Scientist: What surface does this 63-residue minibinder cover on its target, a bacterial tRNA-specific adenosine deaminase?

The target sequence is: MTKWDTRFLGLAAYISAWSKDPSSQVGAVITDGNRIISLGYNGFAAGVEDKQERLGDRDCKLNLTIHAEENAMIFAKRDLTGCTVYVTHPPCPRCASKLIQEEVGRIVYIAPSGDFLSRWADDLKLSSEMYREAGVEVTSYAMEEINHDNAQITIAPGGFFKKVMNLFLHSDD

The starting binder is: SSNMTPEERQEELDRMMLLINMMKTILSEMQNKGKKSKQDKILIEMLQDEIAEAEGAYARLAQ

Co-folded model of the target and the binder:
């Protein structure tokens, strides 16, 4: 039902505010049916410091940044066949390829507009062609359909997601 | 999967608890927000339901 789509996209949009990226804040949610199985936002890997000289250096930032949907895929740690991926921005072709390889059943995102669409139109067309060839269902919603107030989301303190991931990555003591 | 080793089961329990704690943190932040939009209230209700479902799944797997 479409009400679940807008709810999960709204959650992804809320999570995007946790990103330290100065240019693009992206959030993702993966579900199995209506059950949340993973979350992610774009950023450096857990345990890597968000130093300003890294975030302010375009080449460094681009090399170190894991995309929101990539983080969500990694965190899921299970078979994603038939799952739904909600992401605030359309996946780039590399991420689209990974989602297809994971055999996700459906991808849902906020319809691009403005500068994002003008900069990435060719990439979006390529990703869309790959989804069609692989039989992945794609749905997009206008921001108005999400009915979400992203401007009022408080940024999560101290990279909470990274802190919690570090605890579990180092639990083998 | 139903054919988990004890180690795989514990890893899944740990991952589920991480996810639950992430959702609880988001919920707490939204509940402590001063002025709540209509969308905030909808997301709060959804997160409360999702946390309850995840905690139930955790308990069932932990048995």
């Amino acid at each position: 039902m479409t009400k679940w789509d807008t709810r999960f996209l709204g959650l992804a949009a809320y999570i995007s505010a946790w990103s330290k990226d100065p240019s693009s804040q992206v959030g993702a949610v993966i579900t199995d049916g209506n059950r949340i199985i993973s979350l992610g936002y774009n950023g450096f890997a857990a345990g890597v410091e968000d130093k300003q000289e890294r975030l302010g250096d375009r080449d460094c930032k681009l090399n170190l940044t894991i995309h929101a949907e990539e983080n969500a895929m990694i965190f899921a740690k299970r078979d994603l066949t038939g799952c739904t991926v909600y992401v605030t921005h359309p996946p780039c072709p590399r991420c689209a390829s990974k989602l297809i390889q994971e055999e996700v059943g459906r991808i849902v995102y906020i319809a691009p507009s403005g500068d994002f669409l003008s900069r990435w139109a060719d990439d979006l067309k390529l990703s869309s062609e790959m989804y069609r060839e692989a039989g992945v269902e794609v749905t997009s919603y206008a921001m108005e359909e999400i009915n979400h107030d992203n401007a009022q989301i408080t940024i999560a303190p101290g990279g909470f997601f990274k802190k919690v991931m570090n605890l579990f990555l180092h639990s083998d003591d | 999967s139903s054919n988990m080793t004890p180690e795989e089961r514990q890893e899944e329990l740990d991952r589920m608890m991480l996810l639950i704690n992430m959702m609880k943190t988001i919920l707490s932040e939204m509940q402590n927000k001063g002025k709540k939009s209509k969308q905030d209230k909808i997301l709060i209700e959804m997160l409360q339901d999702e946390i309850a479902e995840a905690e139930g799944a955790y308990a069932r797997l932990a048995q």

Colleague: Its two helices lie across a largely hydrophobic patch of target helices and a neighbouring strand, bordered by polar loops. The structures and binding effects here all come from computation, not measurement. Each trial is compared with the template, the best design so far.

Scientist: Does the binder's E29Y variant bind better or worse than the start?

Colleague: Worse; predicted binding drops. E29, in the first helix, hydrogen-bonds to target Y14. Tyrosine may be too bulky to keep that bond, but the variant has no reliable pose to check.

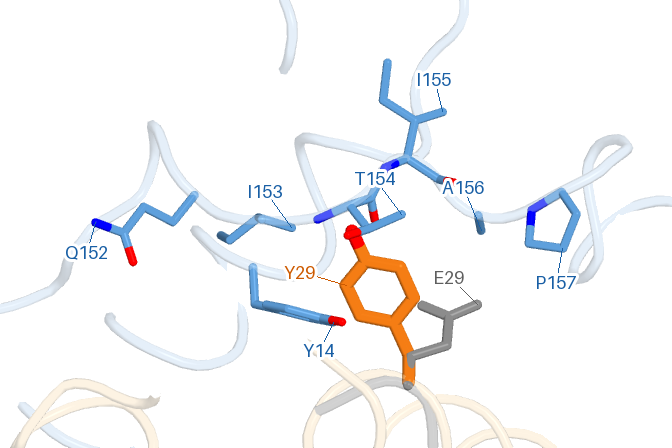
E29Y is laid onto the template's pose near target Y14 and Q152, with the old side chain gray, the new one orange and target residues blue. Here and below, any dashes link polar atoms that lie close in one sampled model; the text follows the consensus of the predictions, so the two can differ.

Scientist: Does R15M raise binding?

Colleague: It doesn't; it is predicted to lower it. R15, in the first helix, hydrogen-bonds to the target backbone at I37 and A76 and rests against F75, A76 and K77. Methionine cannot donate those bonds, though where it settles is uncertain.

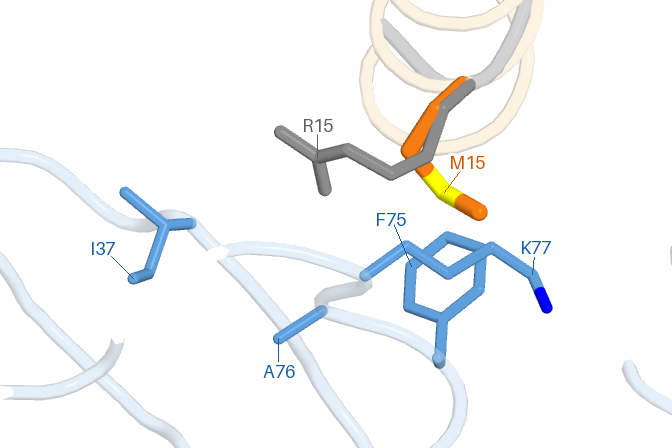
R15M is overlaid on the template's pose beside target I37, F75, A76 and K77.

Scientist: Is I42W bad news for binding?

Colleague: Yes, the prediction is bad news. I42, in the second helix, lies against target R7. Tryptophan may not fit there, but no dependable structure shows the cause.

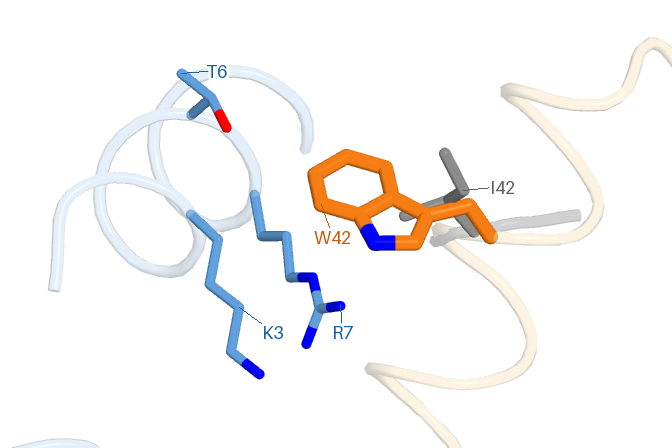
I42W is placed on the template's pose near target K3, T6 and R7.

Scientist: How would you categorise R15L for affinity?

Colleague: Affinity-reducing, as modelled. Leucine has neither arginine's reach nor its hydrogen-bond donors for the target backbone at I37 and A76. That explanation is an inference, since the pose is unresolved.

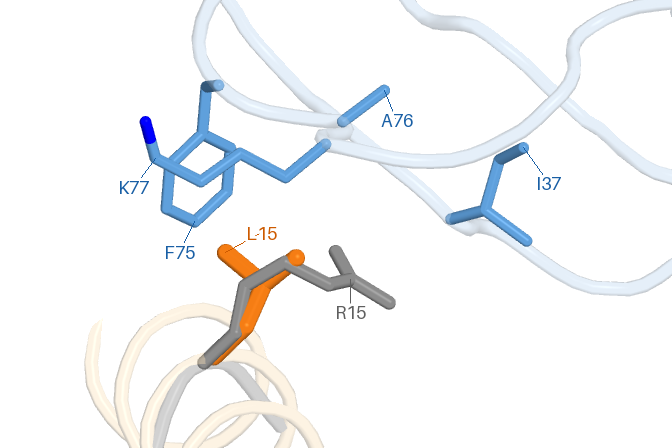
R15L is laid onto the template's pose beside target I37, F75, A76 and K77.

Scientist: I'm considering ordering M22L. Is it better or worse than the template?

Colleague: Worse; computed binding drops. M22, midway along the first helix, nestles among target L39, F75 and F161. Branched leucine may follow that surface less well than flexible methionine, although its placement is unreliable.

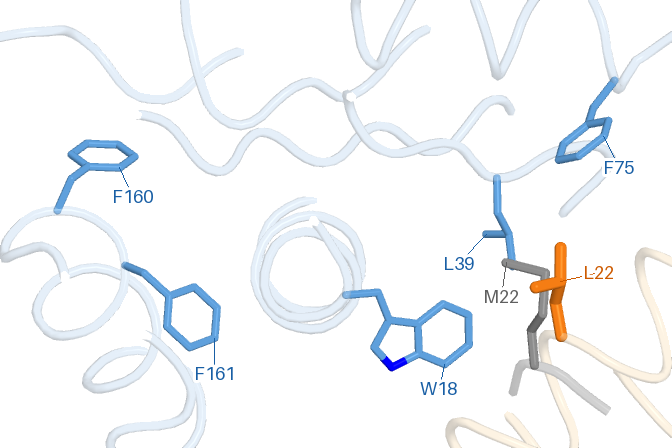
M22L is shown among target W18, L39, F75, F160 and F161.

Scientist: Say whether Q39Y raises binding.

Colleague: It doesn't; predicted binding falls. Q39, early in the second helix, touches target loop residue N147. A large ring may suit this polar edge poorly, but the variant yields no trustworthy contacts.

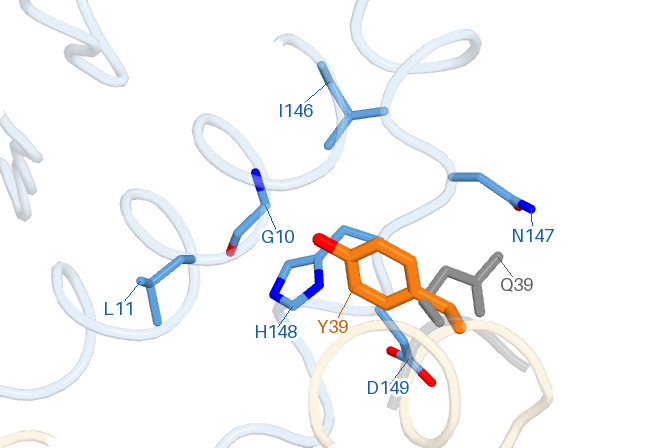
Q39Y is overlaid on the template's pose near target I146, N147, H148 and D149.

Scientist: Is E53Y bad news?

Colleague: No, it's very good news: predicted binding improves greatly, and this becomes the template. Both side chains, in the second helix, lie against target R35, but an aromatic face may support arginine's flat guanidinium group better. The pose also shifts, with binder L43 taking over from I26 against target Y14, so the gain may not be purely local.

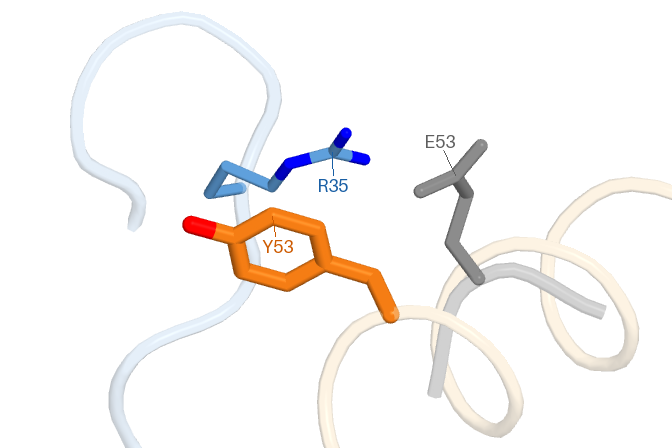
E53Y is shown beside target R35.

Scientist: How does L19W affect affinity?

Colleague: It is predicted to be strongly affinity-reducing. L19, in the first helix, fits against target I37, L39 and F75. Tryptophan could overfill that hydrophobic site, though no convincing pose emerges.

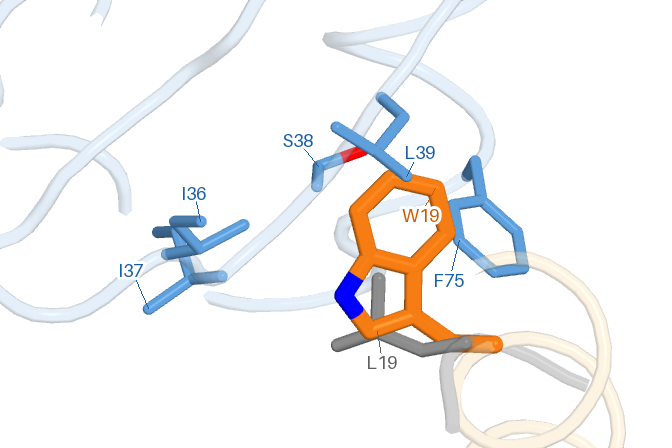
L19W is placed on the template's pose near target I36, I37, L39 and F75.

Scientist: Does Y53D bind better or worse than the template?

Colleague: Far worse; modelled binding drops sharply. The ring's packing on target R35 gives way to a hydrogen bond from the binder's backbone. The pose shifts, and binder E50 loses its salt bridge to R35. Binder M22 leaves target W18, while binder I26 replaces L43 against target Y14. With both acids behind tyrosine, packing seems to matter more here than opposite charge.

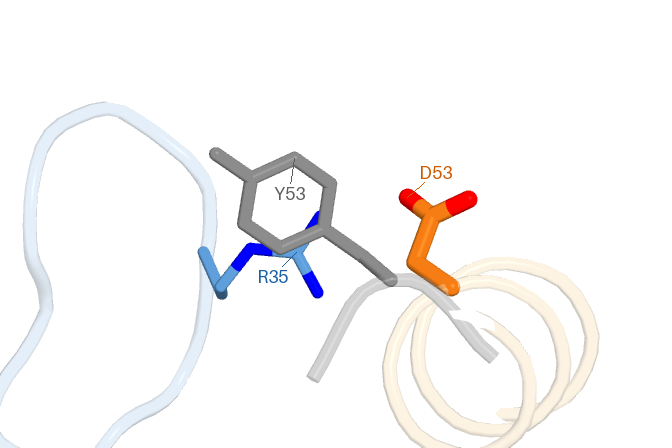
Y53D is shown next to target R35.

Scientist: Does M46L raise binding?

Colleague: It does in the prediction, and it joins E53Y in the template. This second-helix position keeps target W4, R7 and F8 but gives up L11. Binder I26 regains target Y14, binder R15 loses its I37 hydrogen bond and F75 contact, and binder L19 leaves target L39. Compact leucine may fit better, but the contacts alone don't explain the gain.

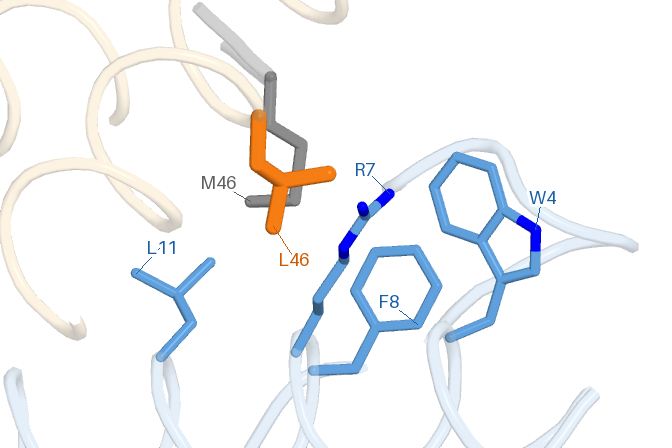
M46L is shown with target W4, R7, F8 and L11.

Scientist: Is R15K bad news for binding?

Colleague: Yes, very bad news, as computed. Lysine keeps arginine's contact with target K77 and adds a hydrogen bond to its backbone, while binder Q39 gains target N150. These contacts don't account for the drop, but positive charge alone appears insufficient.

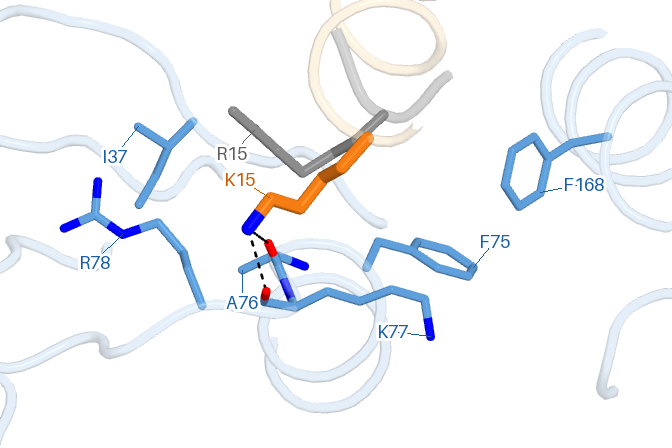
R15K is shown near target A76, K77 and R78.

Scientist: Categorise M22I: enhancing, reducing or neutral?

Colleague: Strongly affinity-reducing, by prediction. Isoleucine keeps methionine's contacts with target L39 and F161 and adds F75, so lost partners aren't the explanation. Since leucine also falls behind, the position may prefer an unbranched chain.

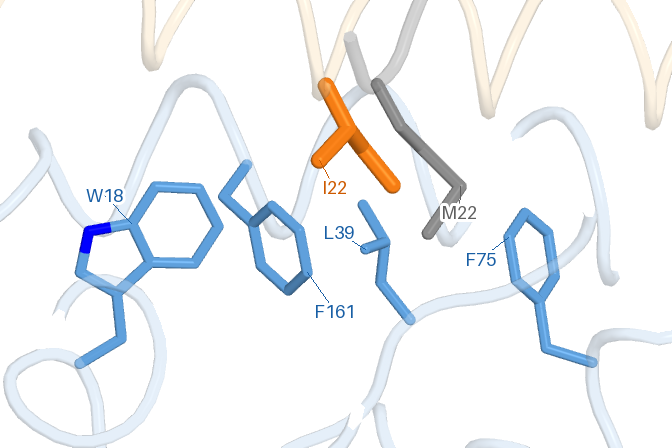
M22I is shown among target W18, L39, F75 and F161.

Scientist: If I order L18A, should I expect better or worse binding?

Colleague: Better; predicted binding improves, and the replacement is carried forward. In the first helix, leucine touches target V164 and F168, whereas alanine meets F75. Binder E29 gains target W18, and binder M22 loses target L39. A small side chain may let the helix seat more comfortably.

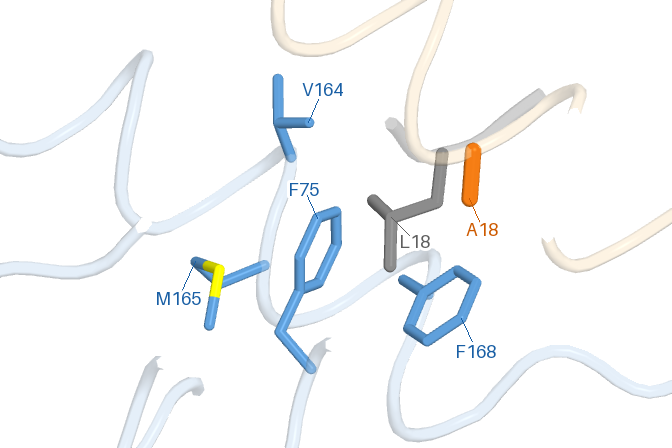
L18A is shown with target F75, V164, M165 and F168.

Scientist: Say whether D40W raises binding.

Colleague: It doesn't; it greatly lowers modelled binding. D40, in the second helix, only grazes target Y14. Tryptophan presses against Y14 and L169, and the pose shifts. The added bulk may disturb the wider fit.

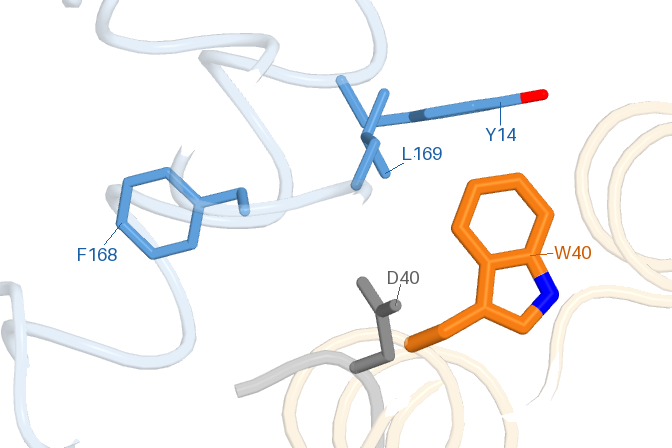
D40W is shown near target Y14, F168 and L169.

Scientist: Is R15L bad news on the current template?

Colleague: Yes, a large loss is predicted. Here R15 lies along target A76, K77 and R78, close to R78's positive charge. Leucine would remove that repulsion, yet it gives no reliable pose, suggesting that arginine's fit outweighs the cost.

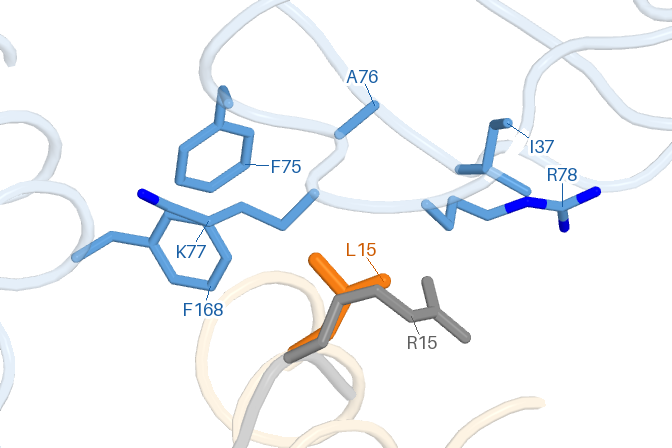
R15L is overlaid on the template's pose beside target A76, K77 and R78.

Scientist: Which category does R15V fall into?

Colleague: Strongly affinity-reducing, as computed. Valine is probably too short to follow arginine along target A76, K77 and R78, and it generally suits helices poorly. Its own contacts remain uncertain.

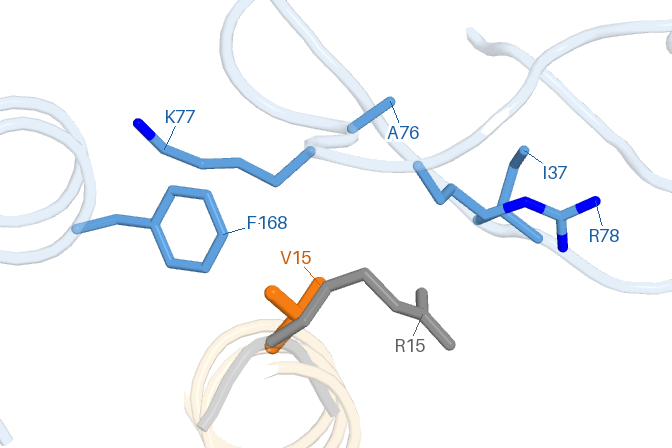
R15V is laid onto the template's pose near target A76, K77 and R78.

Scientist: Is E29Q better or worse than the template?

Colleague: Worse; expected binding drops. Glutamate hydrogen-bonds to target Y14 and touches both Y14 and W18. Glutamine moves the bond to W18 and leaves Y14, while binder R15 loses target A76. Together with E29Y, this suggests that Y14 favors a carboxylate partner.

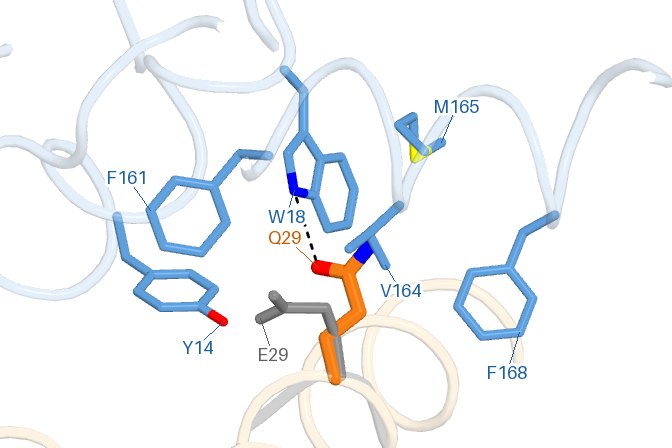
E29Q is shown near target Y14 and W18, with the old binder laid onto the new pose.

Scientist: Does A18Y raise binding?

Colleague: It doesn't; predicted binding falls. Tyrosine touches target F75 as alanine does, but the pose shifts and binder M22 trades target F75 for L39. Alanine outranks both leucine and tyrosine, which suggests limited room here.

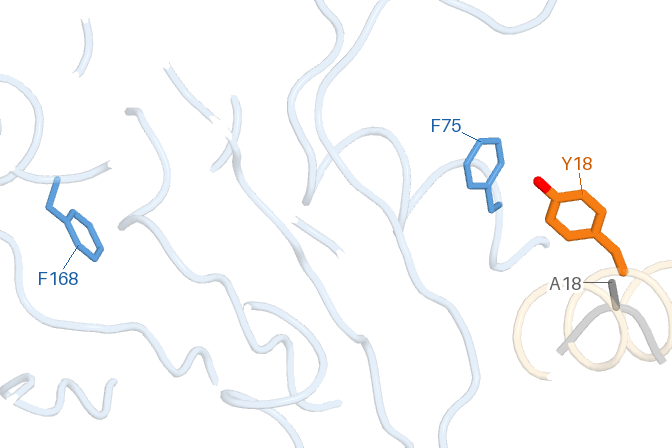
A18Y is shown beside target F75 and F168.

Scientist: Which design is best overall?

Colleague: The one carrying L18A+M46L+E53Y, which has a confidently modelled interface and is predicted to bind far better than the start.

Its sequence is: SSNMTPEERQEELDRMMALINMMKTILSEMQNKGKKSKQDKILIELLQDEIAYAEGAYARLAQ

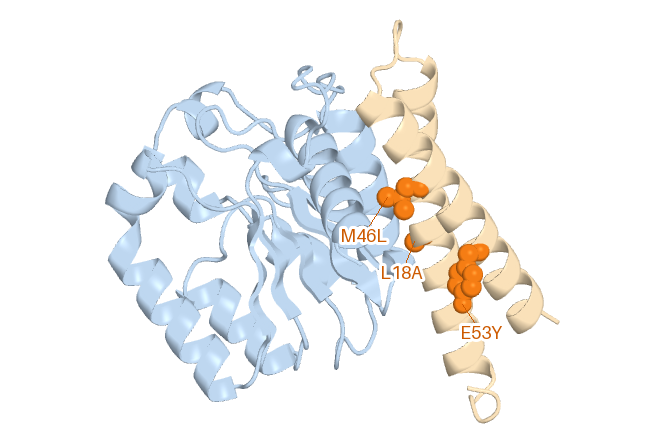
The whole final complex shows the target in pale blue and the binder in pale orange, with the side chains of L18A+M46L+E53Y as orange spheres.

Scientist: What does this target want from a binder?

Colleague: On the binder's first helix, the predictions favor arginine at 15 against target A76, K77 and R78, with small alanine at 18 and flexible methionine at 22 against F75. Leucine at 19 covers target I36 and I37, and glutamate at 29 hydrogen-bonds to Y14. On the second helix, they favor leucine at 46 against target W4, R7 and F8, and tyrosine at 53 against R35. Binder Q39 hydrogen-bonds to target I146 and D149, and binder I42 rests on R7 and H148.

Binder I26, L43 and L47 add hydrophobic packing, and E50 forms a salt bridge with target R35, though no trial tests those positions. The predictions argue against large aromatics at 18, 19, 29, 39, 40 and 42, branched side chains at 22, and acids at 53. Even similar-looking replacements such as R15K and E29Q cost predicted binding.